Interviewer: The target is a phage gp6-like head-tail connector protein from Alphaproteobacteria: MIVPIVSLQQAKDHLCVDFDDDDDLIALYIAAAETGLLQYCRIDAVPSGAEAVFQAAALLVVGDLYGYRETVQTGGTSTPIALTPNVLWLVGPHRMLRV

The starting design is a 93-residue minibinder: SMRRAERLLARLGGSPEAQREVTRAMEEYRAETQRLSVIIRAGGGGQSPEQIEAFLAQSRRYDRAHRRLGRALRRRFPDISHAAIIAIFMALQ

Predicted structure:
């Protein structure tokens, strides 16, 4: 049930990356960002009408993950996703309340 | 806070020039983060075409500042741990 809201090319444009060497890594970051946002919101799909907001949030998360990646010399790719206040502001209204 | 990030940076040591270069990049990253926050909070999610365009423009500046700071840290402190880099970035939020 993975419904991508950010294409690889959208992410590459956002990151200003015009080479293909990191395509598999960026795709992994896109999936991680989208999954992390849905898990934070406790939903299993992007709400109808919220696509632009989740796309914006996912792009910010991908940008952070890609920036952190360049510090790892030996291929460690399992970075915990830290959602920044700006990301939380974007998707927070869609977060399901706990009961 | 900037103070927490500055304490983390100070523990890395290095030359005064390295400290100044990274501090400047930290200030730029924090400023771009704050400008992004203003746009996000003003737009409530960027629903108009103008708000979307403003968000995309500022997010690119934010990403550039993020990469500049990461590059400065790695160049000036090549032995820096991944955890230390993340801690500095998160302190600047």
């Amino acid at each position: 049930m993975i419904v991508p809201i950010v294409s690889l090319q959208q992410a590459k444009d956002h990151l200003c990356v015009d080479f293909d060497d990191d395509d598999d890594l960026i795709a992994l970051y896109i999936a991680a960002a989208e999954t992390g946002l849905l898990q934070y919101c406790r939903i299993d799909a992007v709400p109808s009408g919220a696509e632009a907001v989740f796309q914006a949030a996912a792009l910010l998360v991908v940008g952070d993950l890609y920036g952190y990646r360049e510090t790892v010399q030996t291929g460690g790719t399992s970075t915990p996703i830290a959602l920044t206040p700006n990301v939380l502001w974007l998707v927070g209204p869609h977060r399901m309340l706990r009961v | 806070s900037m103070r927490r990030a500055e304490r983390l940076l100070a523990r890395l040591g290095g030359s005064p020039e390295a400290q100044r270069e990274v501090t400047r990049a930290m200030e730029e990253y924090r400023a771009e983060t704050q400008r992004l926050s203003v746009i996000i909070r003003a737009g409530g999610g960027g629903q108009s075409p103008e708000q979307i365009e403003a968000f995309l423009a500022q997010s690119r500046r934010y990403d550039r500042a993020h990469r500049r700071l990461g590059r400065a840290l790695r160049r000036r402190f090549p032995d820096i741990s991944h955890a230390a880099i993340i801690a500095i970035f998160m302190a600047l939020q």

Where do they meet?

Designer: Binder helix 2 lies against target Leu60, Asn86, Trp89 and Leu90. Helix 3 runs past target Ala56, His14, Asp64 and Glu70, and helix 4 covers target Tyr68. All structures and binding changes here are computed, with no measurement to confirm them.

Interviewer: Is binding tighter or looser after binder His66 to Tyr?

Designer: Much looser, in the prediction. His66 fits against target Asp64, Gly67 and Tyr68, and the variant cannot be placed reliably. The larger ring may not fit there.

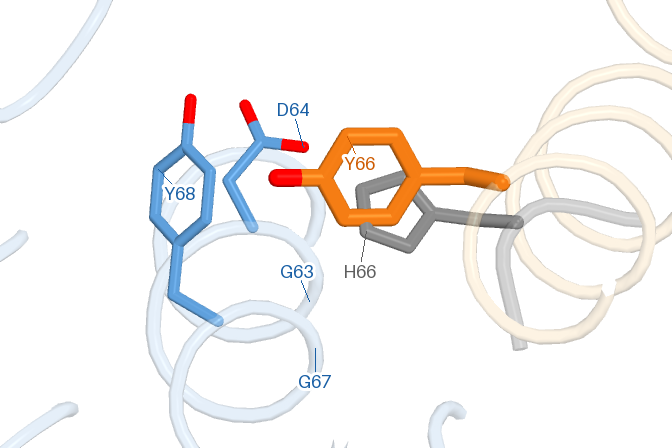
His66 to Tyr, with the old side chain gray, the new one orange, and target Gly63, Asp64, Gly67 and Tyr68 blue. Only one of the repeated predictions is pictured each time, with dashes for its possible hydrogen bonds; some don't hold up in repeat predictions, and the text doesn't count them.

Interviewer: Would changing Ser37, Ile40 and Gln93 all to Tyr be better or worse?

Designer: Predicted binding is far worse. Ser37 hydrogen-bonds to target Asn86, Ile40 rests on target Asn86, Trp89 and Leu90, and Gln93 meets target Thr84 and Pro85. No convincing complex emerges, perhaps through crowding, but no single substitution can be blamed.

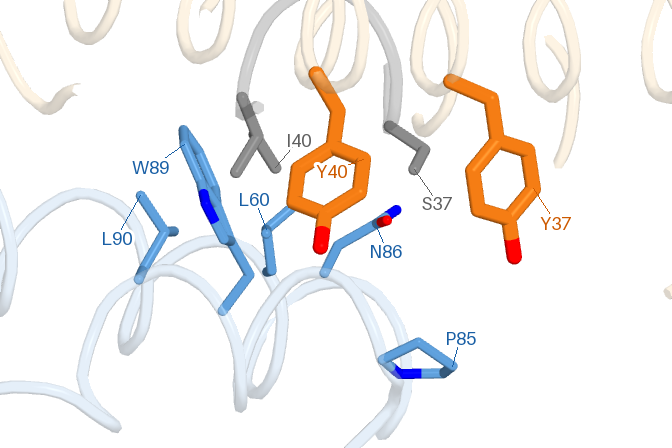
Ile40 to Tyr and Ser37 to Tyr, with target Leu60, Pro85, Asn86, Trp89 and Leu90.

Interviewer: How does Phe89 to Ala compare with the parent sequence, our best so far?

Designer: It is expected to bind more weakly. Phe89 leans on target Tyr68, which alanine cannot reach. Nearby contacts shift too, but lost packing is the likely cost.

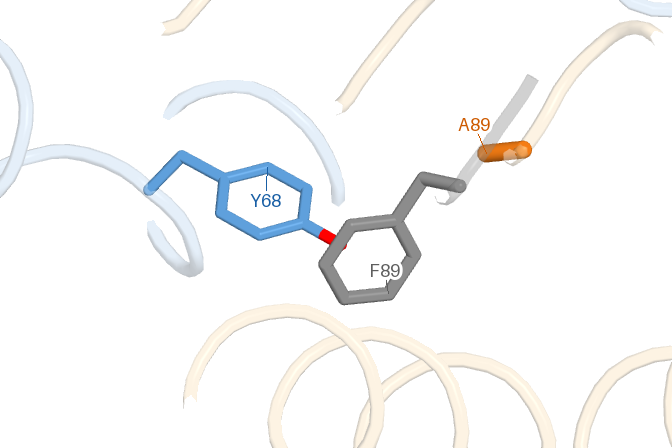
Phe89 to Ala, with target Tyr68.

Interviewer: Where does Ser37 to Asn rank?

Designer: Below the parent sequence in predicted binding. Serine hydrogen-bonds to target Asn86, while the variant's placement is uncertain. Asparagine is also polar, but may be too long here.

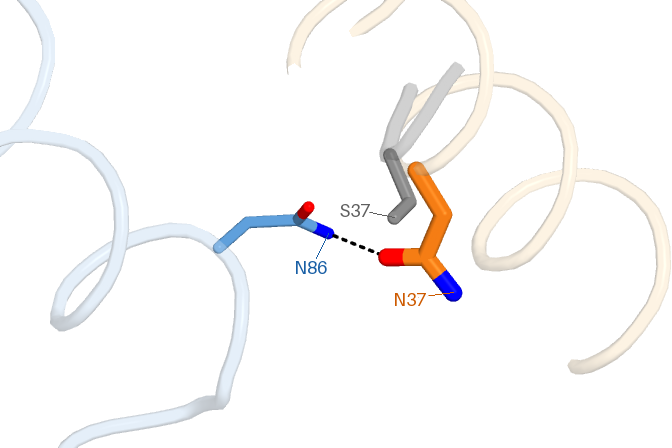
Ser37 to Asn, with target Asn86.

Interviewer: Tighter or looser after Arg74 to Gln?

Designer: Far looser, as modelled. Arg74 forms a salt bridge with target Glu70, hydrogen-bonds to the target Gly67 backbone and touches target Thr71. Glutamine gives no dependable arrangement, plausibly because it lacks both charge and reach.

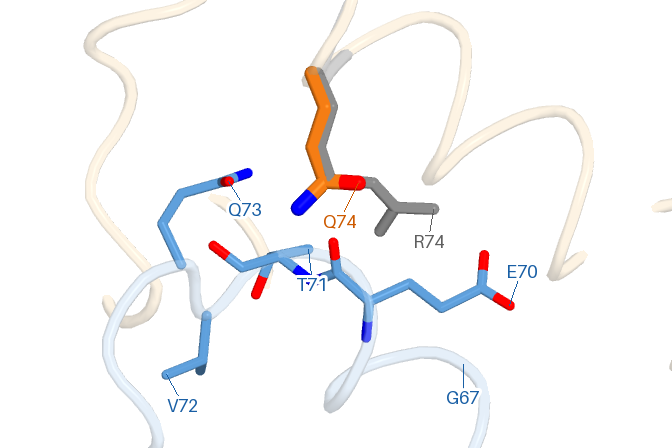
Arg74 to Gln laid onto the parent's pose, with target Gly67, Glu70 and Thr71.

Interviewer: Better or worse with Ser59 to Asn, Tyr62 to Gln and Met90 to Ile together?

Designer: Far worse, by prediction. Tyr62 hydrogen-bonds to target Asp64, while Ser59 only grazes target His14 and Leu60, and Met90 brushes target Ala82. The resulting complex is uncertain, and this trial cannot separate the causes.

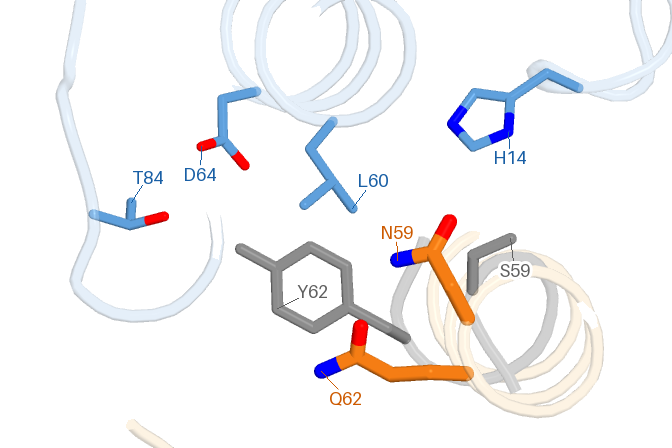
Ser59 to Asn and Tyr62 to Gln, with target His14, Leu60, Asp64 and Thr84.

Interviewer: How does the Thr33 to His variant bind?

Designer: Much more weakly, the prediction says. Thr33 makes a backbone hydrogen bond to target Asn86, which histidine could in principle keep. That contact does not explain why the variant finds no clear position.

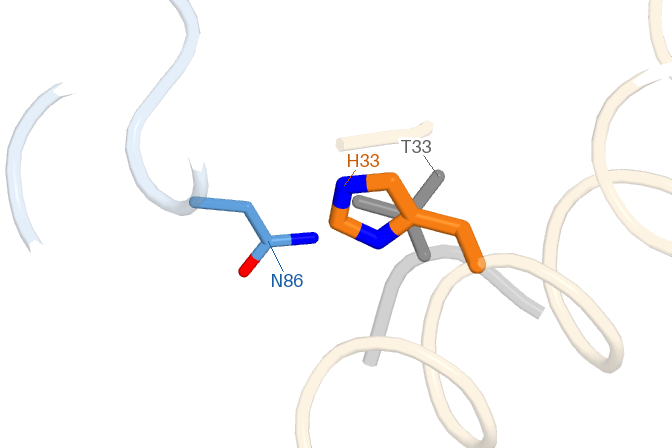
Thr33 to His, with target Asn86.

Interviewer: How should Ile40 to Arg be ranked?

Designer: Far below the parent sequence in computed binding. Ile40 nestles against target Asn86, Trp89 and Leu90. Arginine yields no reliable fit, probably because this largely hydrophobic patch accommodates a long, charged side chain poorly.

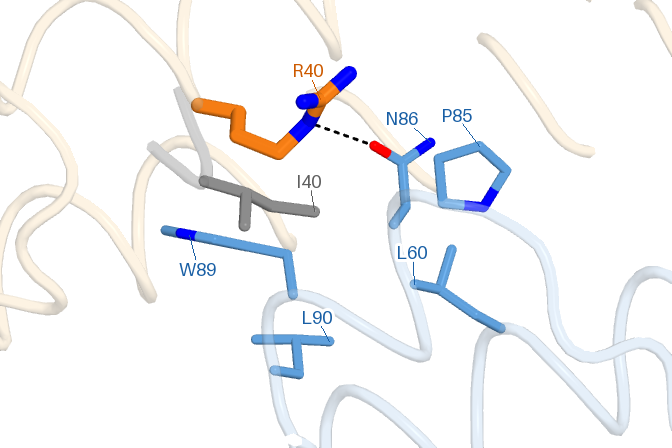
Ile40 to Arg, with target Asn86, Trp89 and Leu90.

Interviewer: Tighter or looser after Arg67 to Glu?

Designer: The prediction is much looser. Arg67 hydrogen-bonds to the backbone of target Leu15, and the variant has no trustworthy placement. Glutamate cannot donate to a backbone carbonyl, which may be the reason.

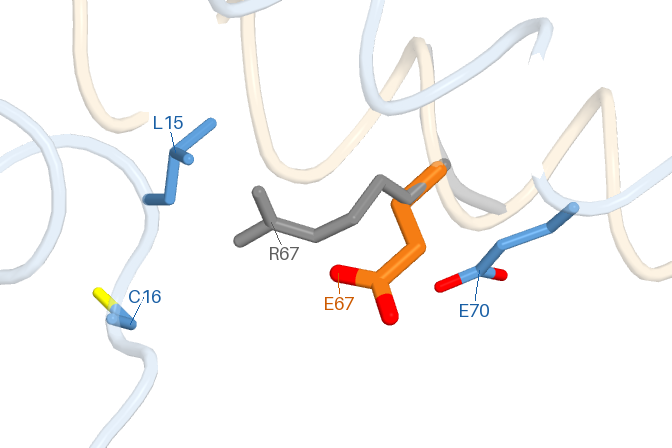
Arg67 to Glu laid onto the parent's pose, with target Leu15, Cys16 and Glu70.

Interviewer: Would His66 to Lys bind better or worse?

Designer: Neither; it is predicted to be about the same, so histidine stays. Lysine keeps the contact with target Tyr68, forms a salt bridge with target Asp64 and hydrogen-bonds to the target Gly63 backbone, while binder Asp63 loses packing against target His14. A flexible chain seems to fit where tyrosine does not, but new polar bonds may only repay the cost of shedding water.

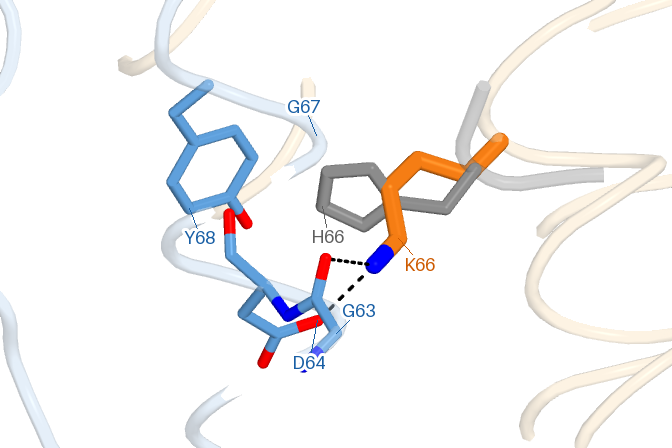
His66 to Lys, with target Gly63, Asp64, Gly67 and Tyr68.

Interviewer: Describe binding after Leu36 to Trp.

Designer: It is computed to be far weaker. Leu36 sits against target Leu60 and Asn86, and tryptophan leaves the complex ill-defined. Both are hydrophobic, so size is the likely problem.

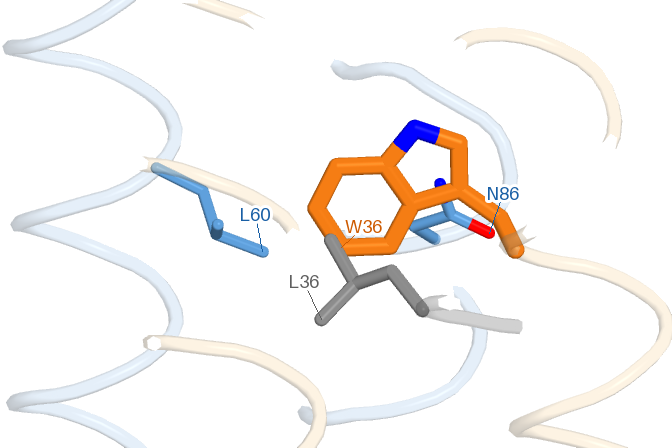
Leu36 to Trp, with target Leu60 and Asn86.

Interviewer: Where does Gln47 to Leu rank?

Designer: Above the parent sequence in predicted binding, so it is carried forward. This loop glutamine has no lasting contact, whereas leucine reaches target Val53 and Leu90. Covering that nonpolar surface probably helps.

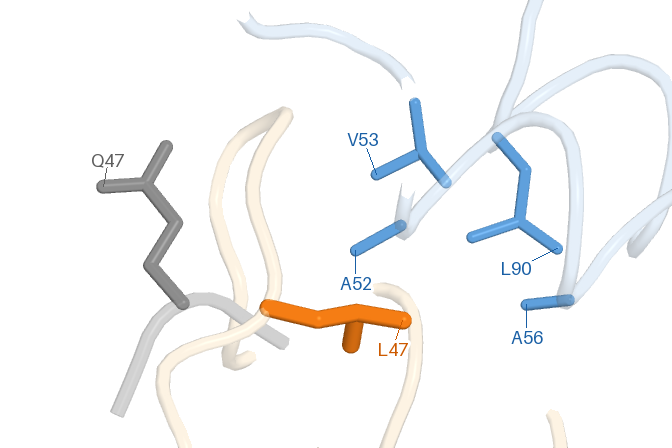
Gln47 to Leu, with target Ala52, Val53, Ala56 and Leu90.

Interviewer: Tighter or looser after Tyr62 to Lys?

Designer: Tighter, as modelled, and Lys62 joins Leu47 in the parent sequence. Tyrosine touches and hydrogen-bonds to target Asp64; lysine makes a salt bridge with it. Charge pairing plausibly helps, although other contacts move too. Binder Ile52, Phe55 and Leu56 gain packing, binder Arg74 and His82 lose some, and binder Asp63 loses its hydrogen bond to target His14.

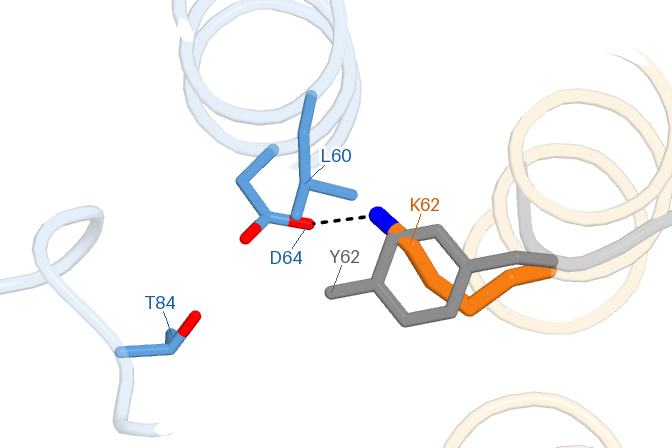
Tyr62 to Lys, with target Leu60, Asp64 and Thr84.

Interviewer: Is Thr33 to Val better or worse?

Designer: About the same in the prediction, so threonine stays. The backbone hydrogen bond to target Asn86 survives. Valine, unlike histidine, resembles threonine in shape, suggesting that shape matters more than the hydroxyl.

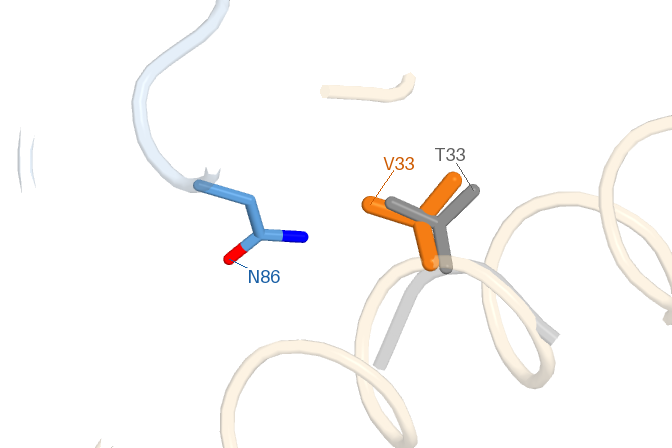
Thr33 to Val, with target Asn86.

Interviewer: How does a variant with Ser37 to Thr, Lys62 to His and Phe89 to Arg bind?

Designer: More weakly than the parent sequence, by prediction. Thr37 still hydrogen-bonds to target Asn86 and Arg89 still lies on target Tyr68, but His62 loses the salt bridge to target Asp64 and only skims target Leu60. That loss is a reasonable suspect, though the trial does not isolate it.

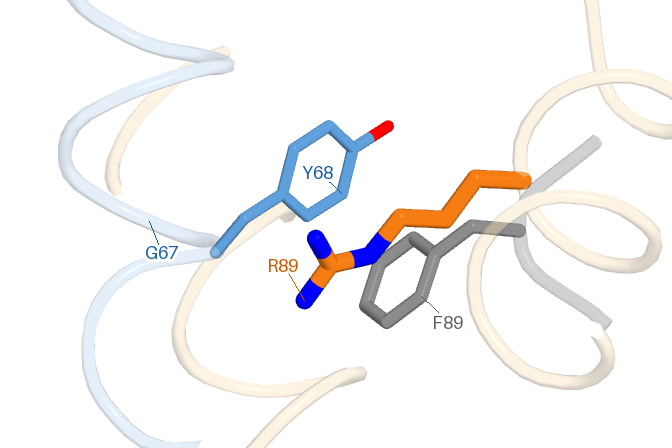
Phe89 to Arg, with target Gly67 and Tyr68.

Interviewer: How does Ser59 to Gln rank?

Designer: Far below the parent sequence in expected binding. Ser59 by now hydrogen-bonds to target His14. Glutamine keeps that bond and adds contacts with target Leu59 and Leu60, but binder Leu56 leaves target Ala56 and Leu59, and binder Arg60 loses its hydrogen bond to target His14. The longer chain appears to gain contacts at its neighbours' expense.

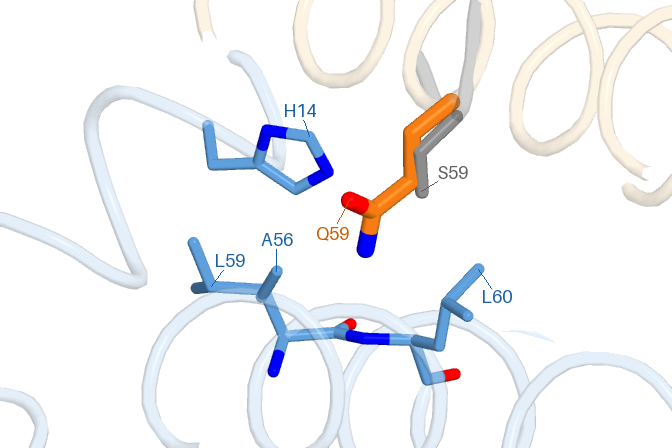
Ser59 to Gln, with target His14, Ala56, Leu59 and Leu60.

Interviewer: Tighter or looser after Leu56 to Phe?

Designer: Looser, as computed. Leucine touches target His14, Ala56 and Leu59, while phenylalanine keeps only the last of these. A flat ring seems to fit less well than a branched chain.

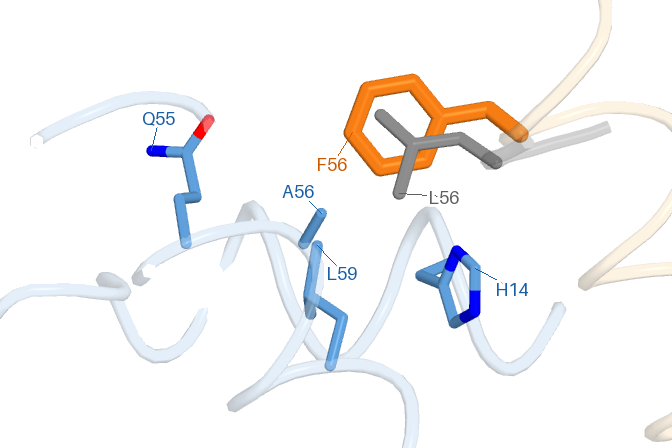
Leu56 to Phe, with target His14, Gln55, Ala56 and Leu59.

Interviewer: Would Arg60 to Asn be better or worse?

Designer: Neither, in predicted binding, and arginine stays. Arg60 rests against target His14 and hydrogen-bonds to it; asparagine bonds to that residue's backbone. Some packing elsewhere slips, but the positive charge looks dispensable.

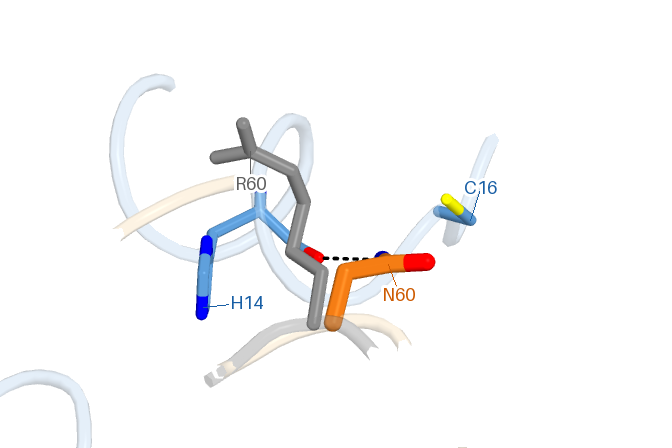
Arg60 to Asn, with target His14 and Cys16.

Interviewer: Describe binding with Thr33 to Val, Ile52 to Phe and His82 to Ala.

Designer: It is predicted to be tighter, and all three are kept. Val33 retains the backbone bond to target Asn86. Ile52 touches only target Ala52, whereas Phe52 also covers target Gln55 and Ala56. Ala82 trades histidine's hydrogen bond and packing at target Thr71 for contact with target Val72. Binder Arg71 gains a salt bridge to target Glu70, while binder Leu47, Phe55 and Leu56 lose some packing. Valine alone is neutral, which points toward the other substitutions without separating them.

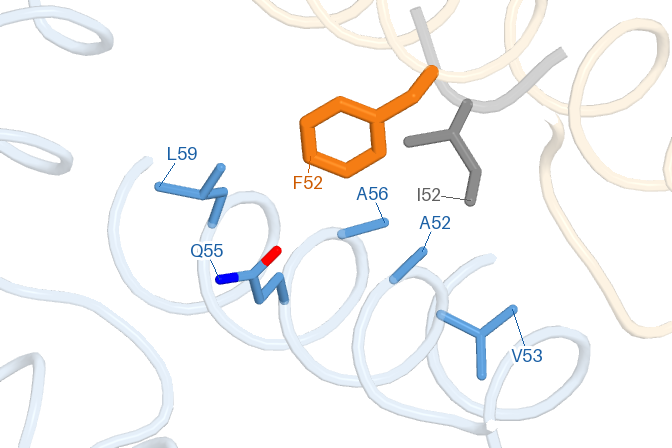
Ile52 to Phe, with target Ala52, Gln55 and Ala56.

Interviewer: Which design is best overall?

Designer: The one carrying Thr33 to Val, Gln47 to Leu, Ile52 to Phe, Tyr62 to Lys and His82 to Ala. It is predicted to bind far better than the start, with a confidently modelled interface. Its sequence is: SMRRAERLLARLGGSPEAQREVTRAMEEYRAEVQRLSVIIRAGGGGLSPEQFEAFLAQSRRKDRAHRRLGRALRRRFPDISAAAIIAIFMALQ

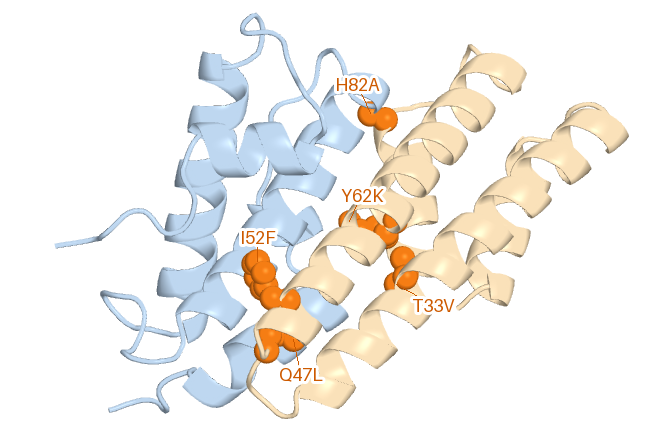
The final complex, with the target pale blue, the binder pale orange and side chains that differ from the start as orange spheres.

Interviewer: What does this target want from a binder?

Designer: The predictions favor well-fitted hydrophobic side chains: binder Leu36 and Ile40 against target Leu60, Trp89 and Leu90, binder Leu56 beside target His14, and binder Phe89 on target Tyr68. Binder Phe52 and Phe55 cover the surface around target Ala56, though Phe52 is supported only in combination. Leucine is favored at binder position 47, even though its contacts do not persist in the final model.

They also favor positive charges facing target Asp64 and Glu70, supplied by binder Lys62, Arg71 and Arg74, along with keeping binder Arg67. Binder positions 37 and 59 do best with serine, hydrogen-bonding to target Asn86 and His14. Binder position 33 accepts threonine or valine, and 66 histidine or lysine.

The predictions argue against extra bulk at binder positions 33, 36, 37, 40, 56 and 59, tyrosine at 66, trimming 89 to alanine, and removing the charge at 74 or reversing it at 67.